Edits to a minibinder directed against SecA

The target was preprotein translocase subunit SecA from Bacteroidota, possibly a single domain of it, with the sequence: MLENSCYCCSGKAFEICCQPFLRGNRTPLIPEELMRSRYTAYVLANVDYLLETTLPSKRELYSRREIERWAKNSHWQKLEIIETEENIVMFKAYYRDKKLRPFVHYERSVFEQQEGKWYYADGTIIE

The starting design was a 66-residue minibinder with the sequence: MSERNKRRAERIFRRLLRERGASGSIPVPAMYGILIDELGDDPDFAEIVAEVERLQREYVAAVRAQ

Predicted structure:
Amino acid sequence: MLENSCYCCSGKAFEICCQPFLRGNRTPLIPEELMRSRYTAYVLANVDYLLETTLPSKRELYSRREIERWAKNSHWQKLEIIETEENIVMFKAYYRDKKLRPFVHYERSVFEQQEGKWYYADGTIIE
Amino acid sequence: MSERNKRRAERIFRRLLRERGASGSIPVPAMYGILIDELGDDPDFAEIVAEVERLQREYVAAVRAQ
């Protein structure tokens, strides 16, 4: 059943795609799964999940307010995975701002595994 | 892009570096949070965001070239 297709645009139902990760029932096994769940967390403004999945040594660089501000001030439209390679995911996130102006966030994200769990470590904006 | 908006983007980027740049990388979610905080509904929002993104790419490239 796909009536509640996952926000991450995987084509799977939310309940068997990102929801188990967001609820803590499953842990992402590869960077792409983590990336998809983090995108869904932005759509849902789930700041706790975004901080919990950020590399622990880098969490202090982020404020909850800044993450929430981007998540809530964006109308997230689509996630497109461009390329995955080892610990790298390149993706496009399509969104509109409050004035409905369209943006494409194109990012090369680096993930690191610590104690068997994948974490978001770094990102570079691609032109 | 106007020189005024270029200077605005530069000021925002320097704030980002001062507040978040300690690790030699720039946290992407913080960048957009700060941009929204500084600019709000500014009609030049998209133009200034693009310039801050360009500065971030230059910064990352410079750090990696070491």
């Amino acid at each position: 059943m796909l009536e509640n297709s996952c926000y991450c645009c995987s084509g799977k139902a939310f309940e068997i795609c990102c929801q188990p990760f967001l609820r803590g029932n499953r842990t992402p096994l590869i960077p792409e799964e983590l990336m998809r769940s983090r995108y869904t967390a932005y759509v849902l403004a789930n700041v706790d999940y975004l901080l919990e999945t950020t590399l622990p040594s880098k969490r202090e660089l982020y404020s909850r307010r800044e993450i929430e501000r981007w998540a809530k001030n964006s109308h997230w439209q689509k996630l497109e995975i461009i390329e995955t390679e080892e610990n790298i995911v390149m993706f496009k996130a399509y969104y509109r701002d409050k004035k409905l102006r369209p943006f494409v966030h194109y990012e090369r994200s680096v993930f690191e595994q610590q104690e068997g769990k994948w974490y978001y470590a770094d990102g570079t904006i691609i032109e | 892009m106007s020189e005024r908006n270029k200077r605005r983007a530069e000021r925002i980027f320097r704030r980002l570096l001062r507040e978040r740049g300690a690790s030699g990388s720039i946290p992407v979610p913080a960048m957009y949070g700060i941009l929204i905080d500084e600019l709000g509904d500014d009609p030049d929002f998209a133009e200034i965001v693009a310039e801050v993104e360009r500065l971030q790419r230059e910064y990352v490239a410079a750090v990696r070239a070491q």

All structures were computer models, and effects on binding were predicted from them rather than measured.

The first mutant carried Y32P, in the binder's second helix, where the tyrosine lay against target residues W70, H105 and I125 and formed a hydrogen bond with H105. It was predicted to bind far worse than the starting design and was set aside. No reliable bound arrangement emerged. Proline lacks both the aromatic ring and a backbone amide hydrogen, so it probably disturbed the helix as well as the packing.

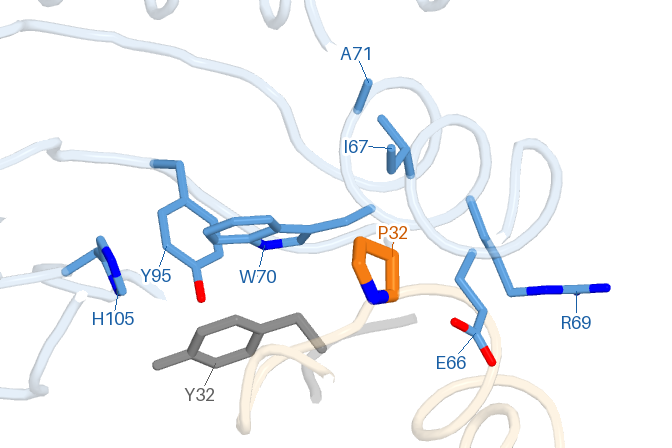
Y32P laid onto the earlier design's pose, with the old side chain gray, the new one orange, and target residues including W70 and H105 blue. Only one of the repeated predictions is pictured each time, with dashes for its possible hydrogen bonds; some don't hold up in repeat predictions, and the text doesn't count them.

In the third helix, R64V replaced an arginine that hydrogen-bonded to the target's T124 but also sat near the positive charge of its R108. Predicted affinity was essentially unchanged, and the starting design was retained. The valine made no lasting contact with the target. Losing the hydrogen bond may have been offset by relief of the repulsion, or neither may have mattered much.

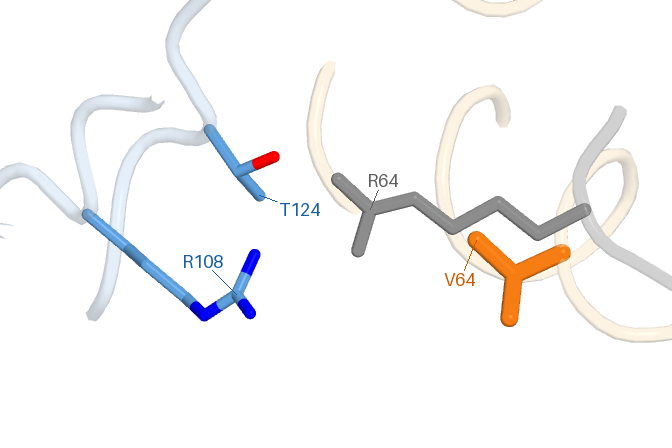
R64V with target residues R108 and T124.

The edit I34A shortened a second-helix side chain that rested on the target's E66. This mutant came out far ahead in the prediction and became the best design so far. The alanine had no persistent target contact, but the binder's P29 now packed against the target's I67. Removing a bulky nonpolar group from beside a carboxylate may have let the helix settle more favorably, and alanine is also a good helix former.

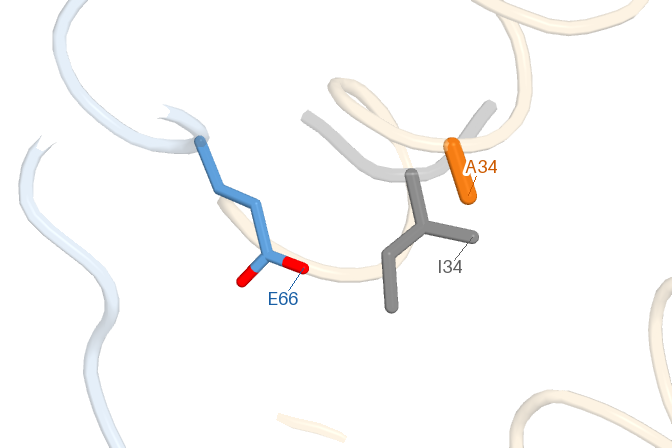
I34A beside target residue E66.

With I34A in place, I26V trimmed a binder loop residue that had no stable contact with the target. Predicted affinity fell, and the edit was dropped. The valine did not engage the target either, so the contacts do not explain the result. The longer side chain may have helped support the binder's own loop.

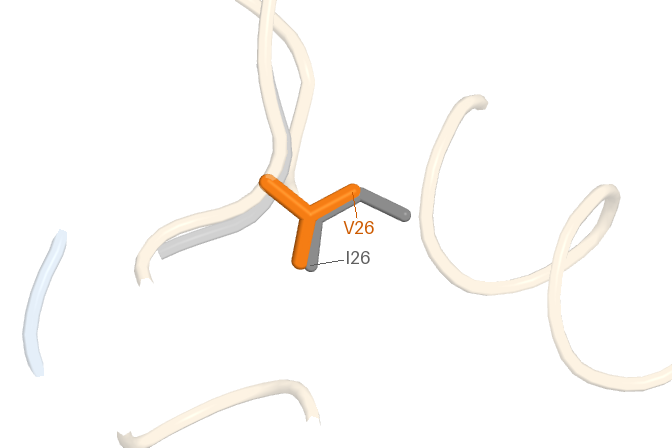
I26V, with no target residue near enough to be drawn.

Y32M put a flexible methionine in place of the binder tyrosine that touched the target's W70, H105 and I125 and hydrogen-bonded to H105. The mutant was a poorer predicted binder than the best design so far and was not kept. Methionine retained only the contact with W70, while the binder's V49 gained one with the target's F103. A flexible chain probably fitted this largely aromatic site less well than a flat ring.

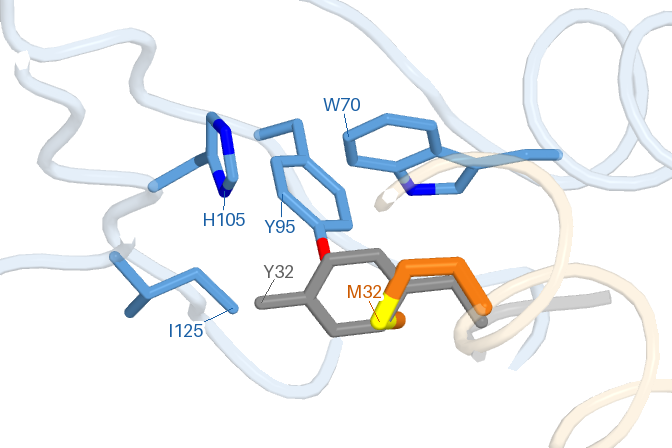
Y32M among target residues W70, Y95, H105 and I125.

In the loop before the third helix, P43D replaced a proline that only grazed the target's R101. The prediction was about level with the best design so far, which stayed in place. The aspartate formed a salt bridge with the target's K99, and the binder's V49 again reached the target's F103. An exposed ion pair often gains little over the same charges in water, which may be why no benefit appeared.

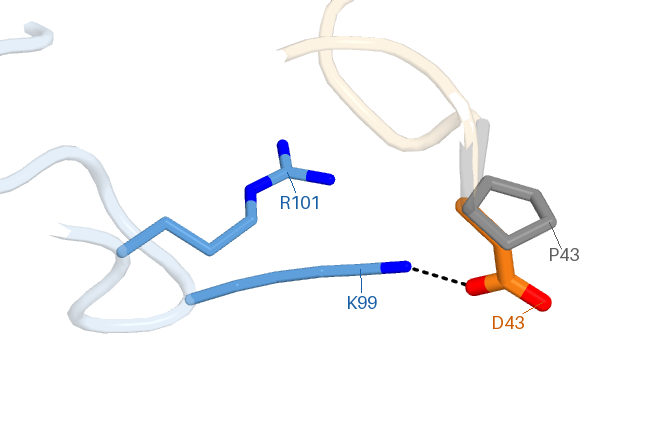
P43D with target residues K99 and R101.

A46G removed the methyl group with which this third-helix position leaned on the target's F103. Predicted affinity fell sharply, and the alanine was retained. Glycine hardly reached F103. Although the binder's P29 picked up the target's E66, its Y32 no longer packed against the target's H105 and I125, and its I36 lost the target's W70. Glycine may have both weakened a nonpolar contact and loosened the helix, shifting other parts of the interface.

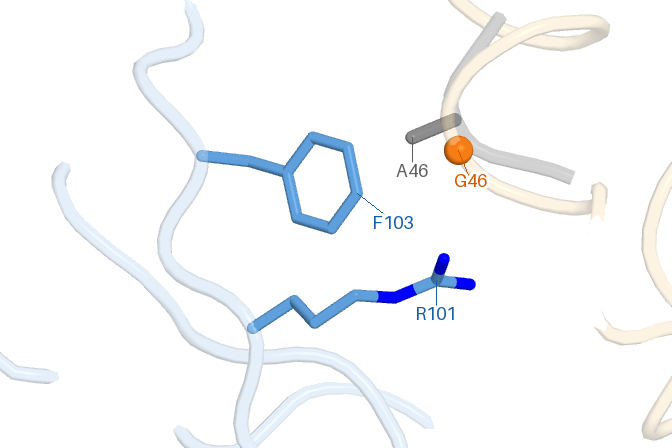
A46G with target residues R101 and F103.

The next mutant, S25H, altered a binder loop serine that lay just within reach of the target's D122. It was predicted to bind about as well as the best design so far and was not carried forward. The histidine hydrogen-bonded to D122 and packed against both it and the target's T124, while the binder's R64 lost its hydrogen bond to T124. The edit seems to have traded interactions of similar worth.

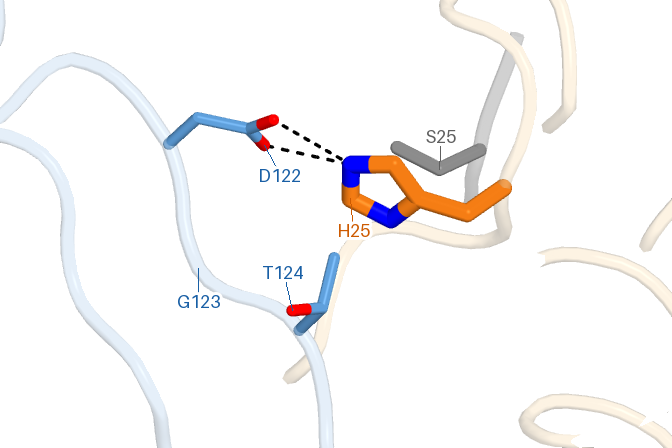
S25H with target residues D122, G123 and T124.

Early in the second helix, A30K placed a lysine where alanine had made only glancing contact with the target's E66. Predicted affinity held steady, and the edit was not adopted. The lysine lay along E66 and formed a salt bridge with it, and the binder's V49 met the target's F103. However, the binder's R20 lost its own bridge to E66, suggesting that the lysine had merely taken over an existing partner.

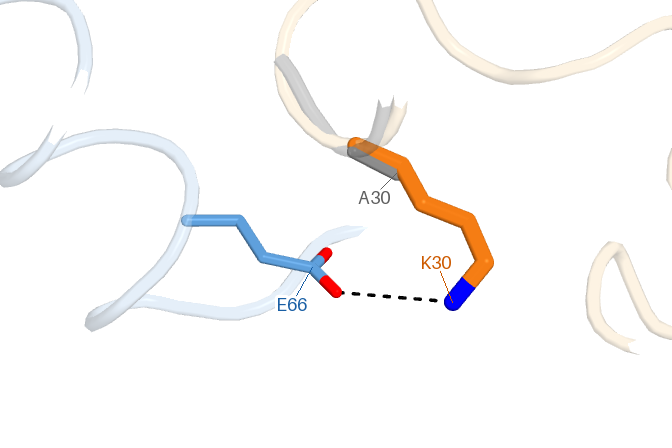
A30K beside target residue E66.

V28Y enlarged a second-helix valine that, in the best design so far, sat against the target's W70 and H105. The mutant came out far behind in the prediction and was discarded. Tyrosine kept those contacts, added the target's G123 and I125, and hydrogen-bonded to their backbone, while the binder's P29 and D41 also gained interactions. Yet the binder's M31 and Y32 both lost I125, and its I36 lost the target's R69. The large ring probably made its contacts by displacing more valuable packing.

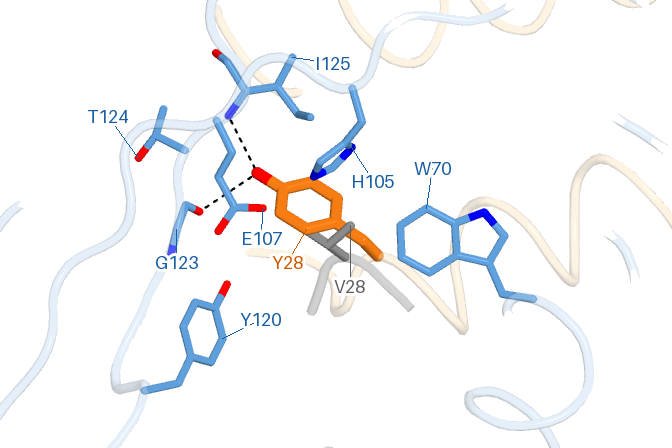
V28Y among target residues including W70, H105, G123 and I125.

D41V exchanged a binder loop aspartate, which brushed the target's K99, for a branched nonpolar residue. This mutant was predicted to bind worse, so the aspartate stayed. The valine packed against K99, with no contact changes elsewhere. A negative charge may suit the neighborhood of that lysine better, or valine may have fitted the loop's shape poorly.

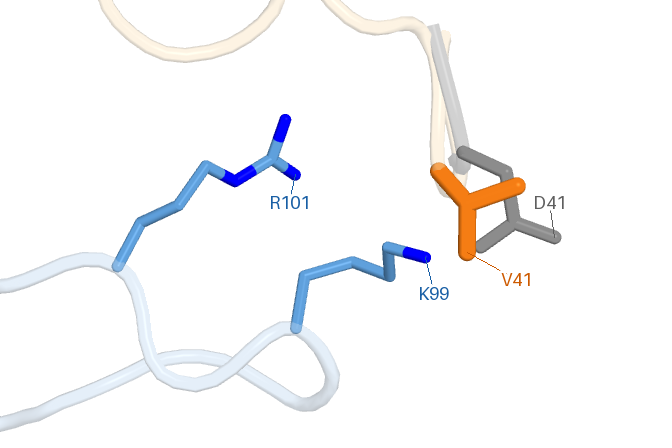
D41V with target residues K99 and R101.

A46P introduced proline near the start of the third helix, where alanine touched the target's F103. Predicted affinity rose, and the mutant, carrying I34A and A46P, became the best design so far. Proline packed against the target's R101 as well as F103, and the binder's V49 also met F103. Proline is often tolerated in a helix's first turn, and it probably supplied nonpolar surface and rigidity, both of which glycine had reduced.

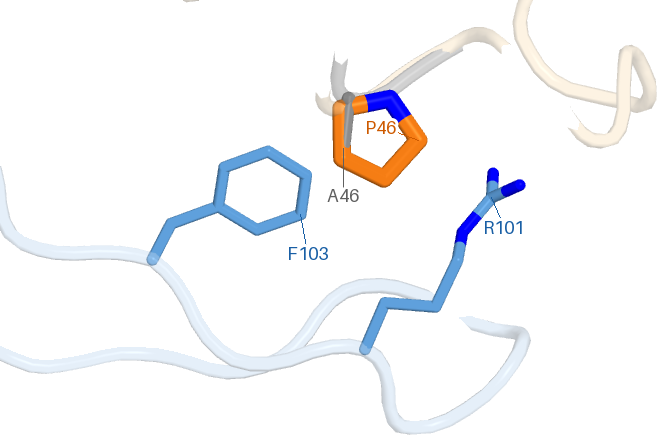
A46P with target residues R101 and F103.

On this background, Y32H substituted a smaller ring for the binder tyrosine, which still contacted the target's W70, H105 and I125 and hydrogen-bonded to H105. There was little change in predicted binding, and the tyrosine was kept. Histidine packed only against W70, while the binder's S23 gained the target's L61. Methionine had kept the same contact yet fared worse, so an aromatic ring against W70 may matter more than the hydrogen bond, although the two edits were made on different backgrounds.

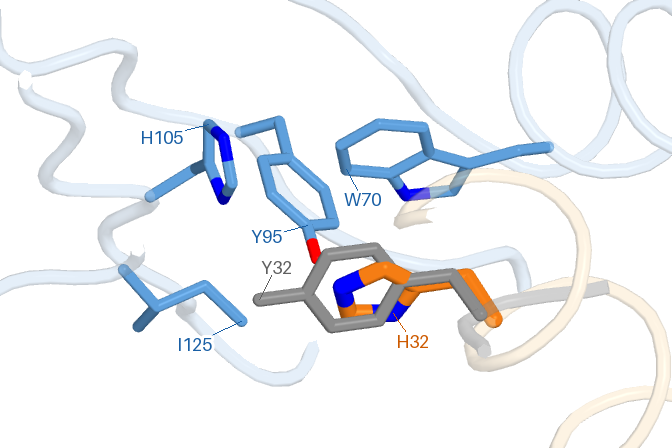
Y32H among target residues W70, Y95, H105 and I125.

I36L moved the branch point of a second-helix side chain that nestled among the target's R69, W70 and N73. The mutant came out behind in the prediction and was not retained. Leucine reached only R69, and the binder's R64 lost its hydrogen bond to the target's T124. Since the two side chains are equal in size, shape was the likely cause.

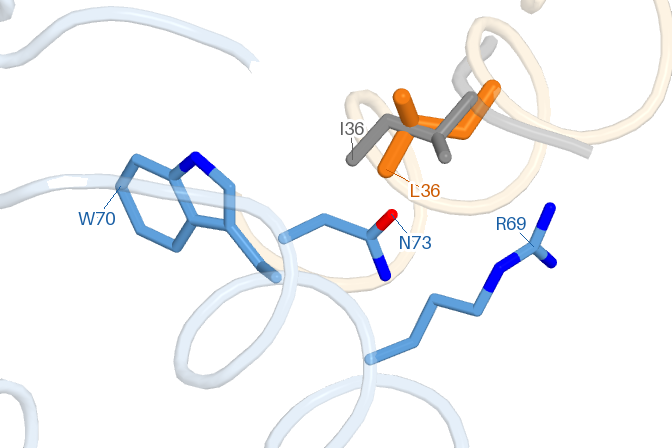
I36L with target residues R69, W70 and N73.

In the same helix, M31Q put a polar amide where methionine had lain against the target's I125. The result was a far poorer predicted binder, and methionine was kept. The mutant could not be placed on the target with confidence, so its contacts are unknown. Glutamine has a similar length, but an isoleucine side chain offers it no hydrogen-bond partner, and the site probably needs a nonpolar group.

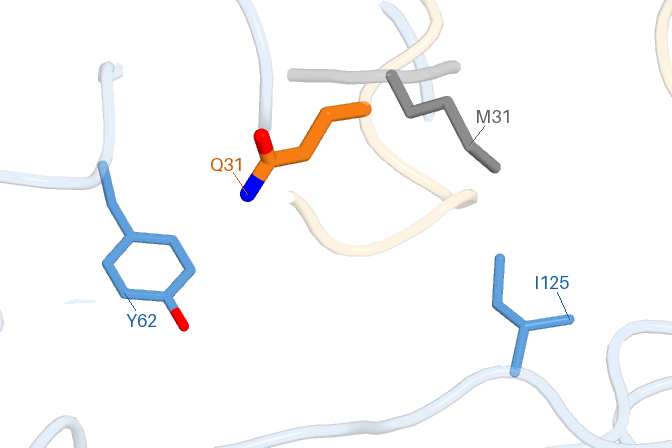
M31Q laid onto the earlier design's pose, with target residues Y62 and I125.

A30D put an acidic residue in place of the binder alanine that skimmed the target's E66. It was predicted to bind better and joined I34A and A46P in the best design so far. The aspartate packed against the target's Y62, S63 and E66 and hydrogen-bonded to the S63 backbone. Binder residues R20, S23 and P29 gained packing with the target's E66, L61 and W70, respectively, while R20 lost its hydrogen bond to the L61 backbone and the binder's V28 lost the target's H105. S63 lies just before a target helix, where a carboxylate can accept a backbone hydrogen bond as a lysine side chain cannot, and this may have outweighed the nearby negative charge.

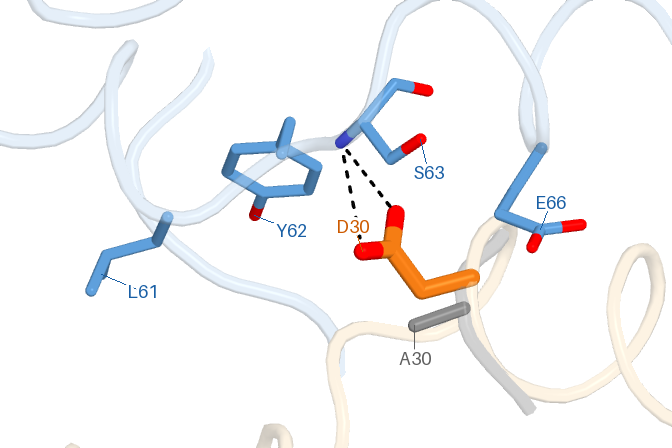
A30D with target residues L61, Y62, S63 and E66.

P43Q replaced the binder loop proline that made marginal contact with the target's R101. Predicted affinity was much the same, and the edit was left out. Glutamine touched R101 just as lightly, which suggests that this position contributed little to the interface.

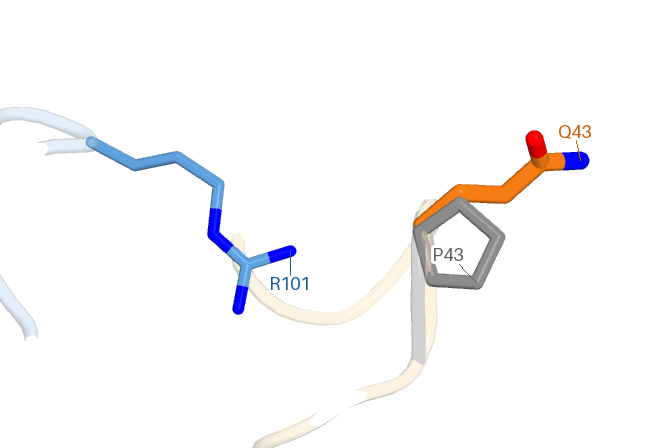
P43Q beside target residue R101.

P43D was then tried on the background that included A46P and A30D, with the proline still at the fringe of the target's R101. The mutant finished level in the prediction and was not taken forward. Aspartate again formed a salt bridge with the target's K99, while the binder's D41 exchanged its packing against K99 for a backbone hydrogen bond. Position 43 thus appeared to tolerate these substitutions without rewarding them.

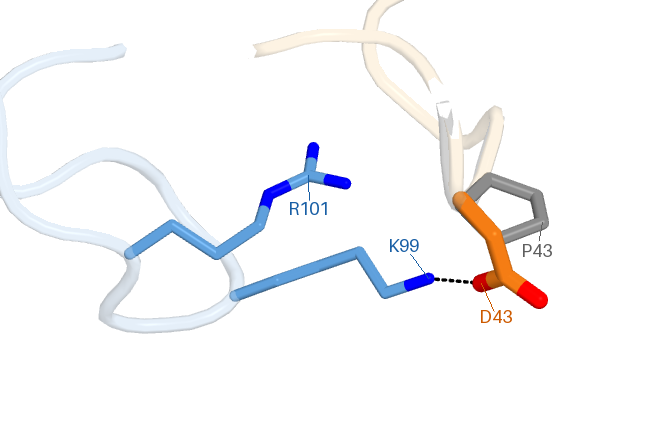
P43D with target residues K99 and R101.

D30E lengthened the binder aspartate that contacted the target's Y62, S63 and E66 and hydrogen-bonded to the S63 backbone. The mutant was a comparable predicted binder, and aspartate was retained. Glutamate preserved those interactions and added a hydrogen bond to S63, but brought its charge close to E66. The binder's V28 regained the target's H105, while its P29 lost the target's W70. The gains and losses plausibly cancelled, leaving either acid suitable.

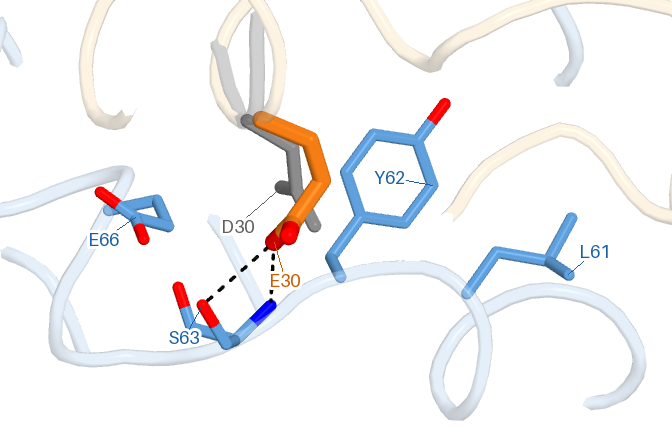
D30E with target residues L61, Y62, S63 and E66.

The best design overall combined A30D, I34A and A46P. Its interface was modelled with confidence, and it was predicted to bind far better than the starting design. Its sequence was: MSERNKRRAERIFRRLLRERGASGSIPVPDMYGALIDELGDDPDFPEIVAEVERLQREYVAAVRAQ

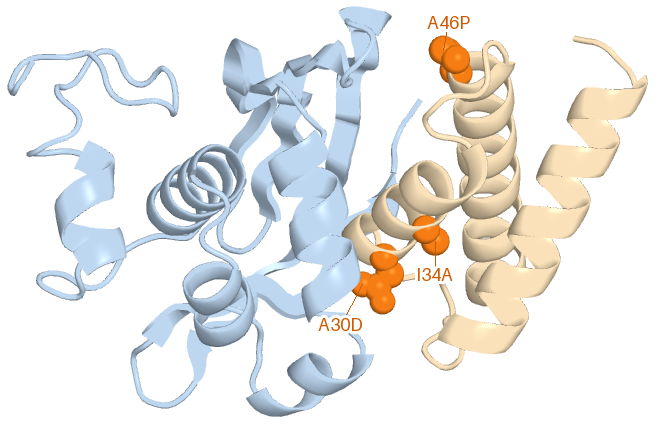
The final complex, with the target pale blue, the binder pale orange and the side chains that differ from the start as orange spheres.

Against this target, the predictions favor a closely fitted second helix that covers the target's W70 and I125. On the binder, that means a compact residue such as valine at 28, nonpolar methionine at 31, an aromatic tyrosine or histidine at 32, and isoleucine at 36. They also favor a small alanine at 34, beside the target's E66, an acidic side chain at 30 to engage the backbone of the target's S63, and proline at 46 against the target's R101 and F103. In the final model, the binder's F45 and V49 added packing against F103, and its R20, D37 and R57 formed salt bridges, although none of these was tested by an edit.

The predictions disfavor proline or methionine at binder position 32, tyrosine at 28, glutamine at 31, leucine at 36, glycine at 46, and valine at 26 or 41. They were largely indifferent to the edits tried at 25, 43 and 64. Overall, they favor preserving the fit of the central packing over adding salt bridges or hydrogen bonds that lie at the edge of the interface or displace existing contacts.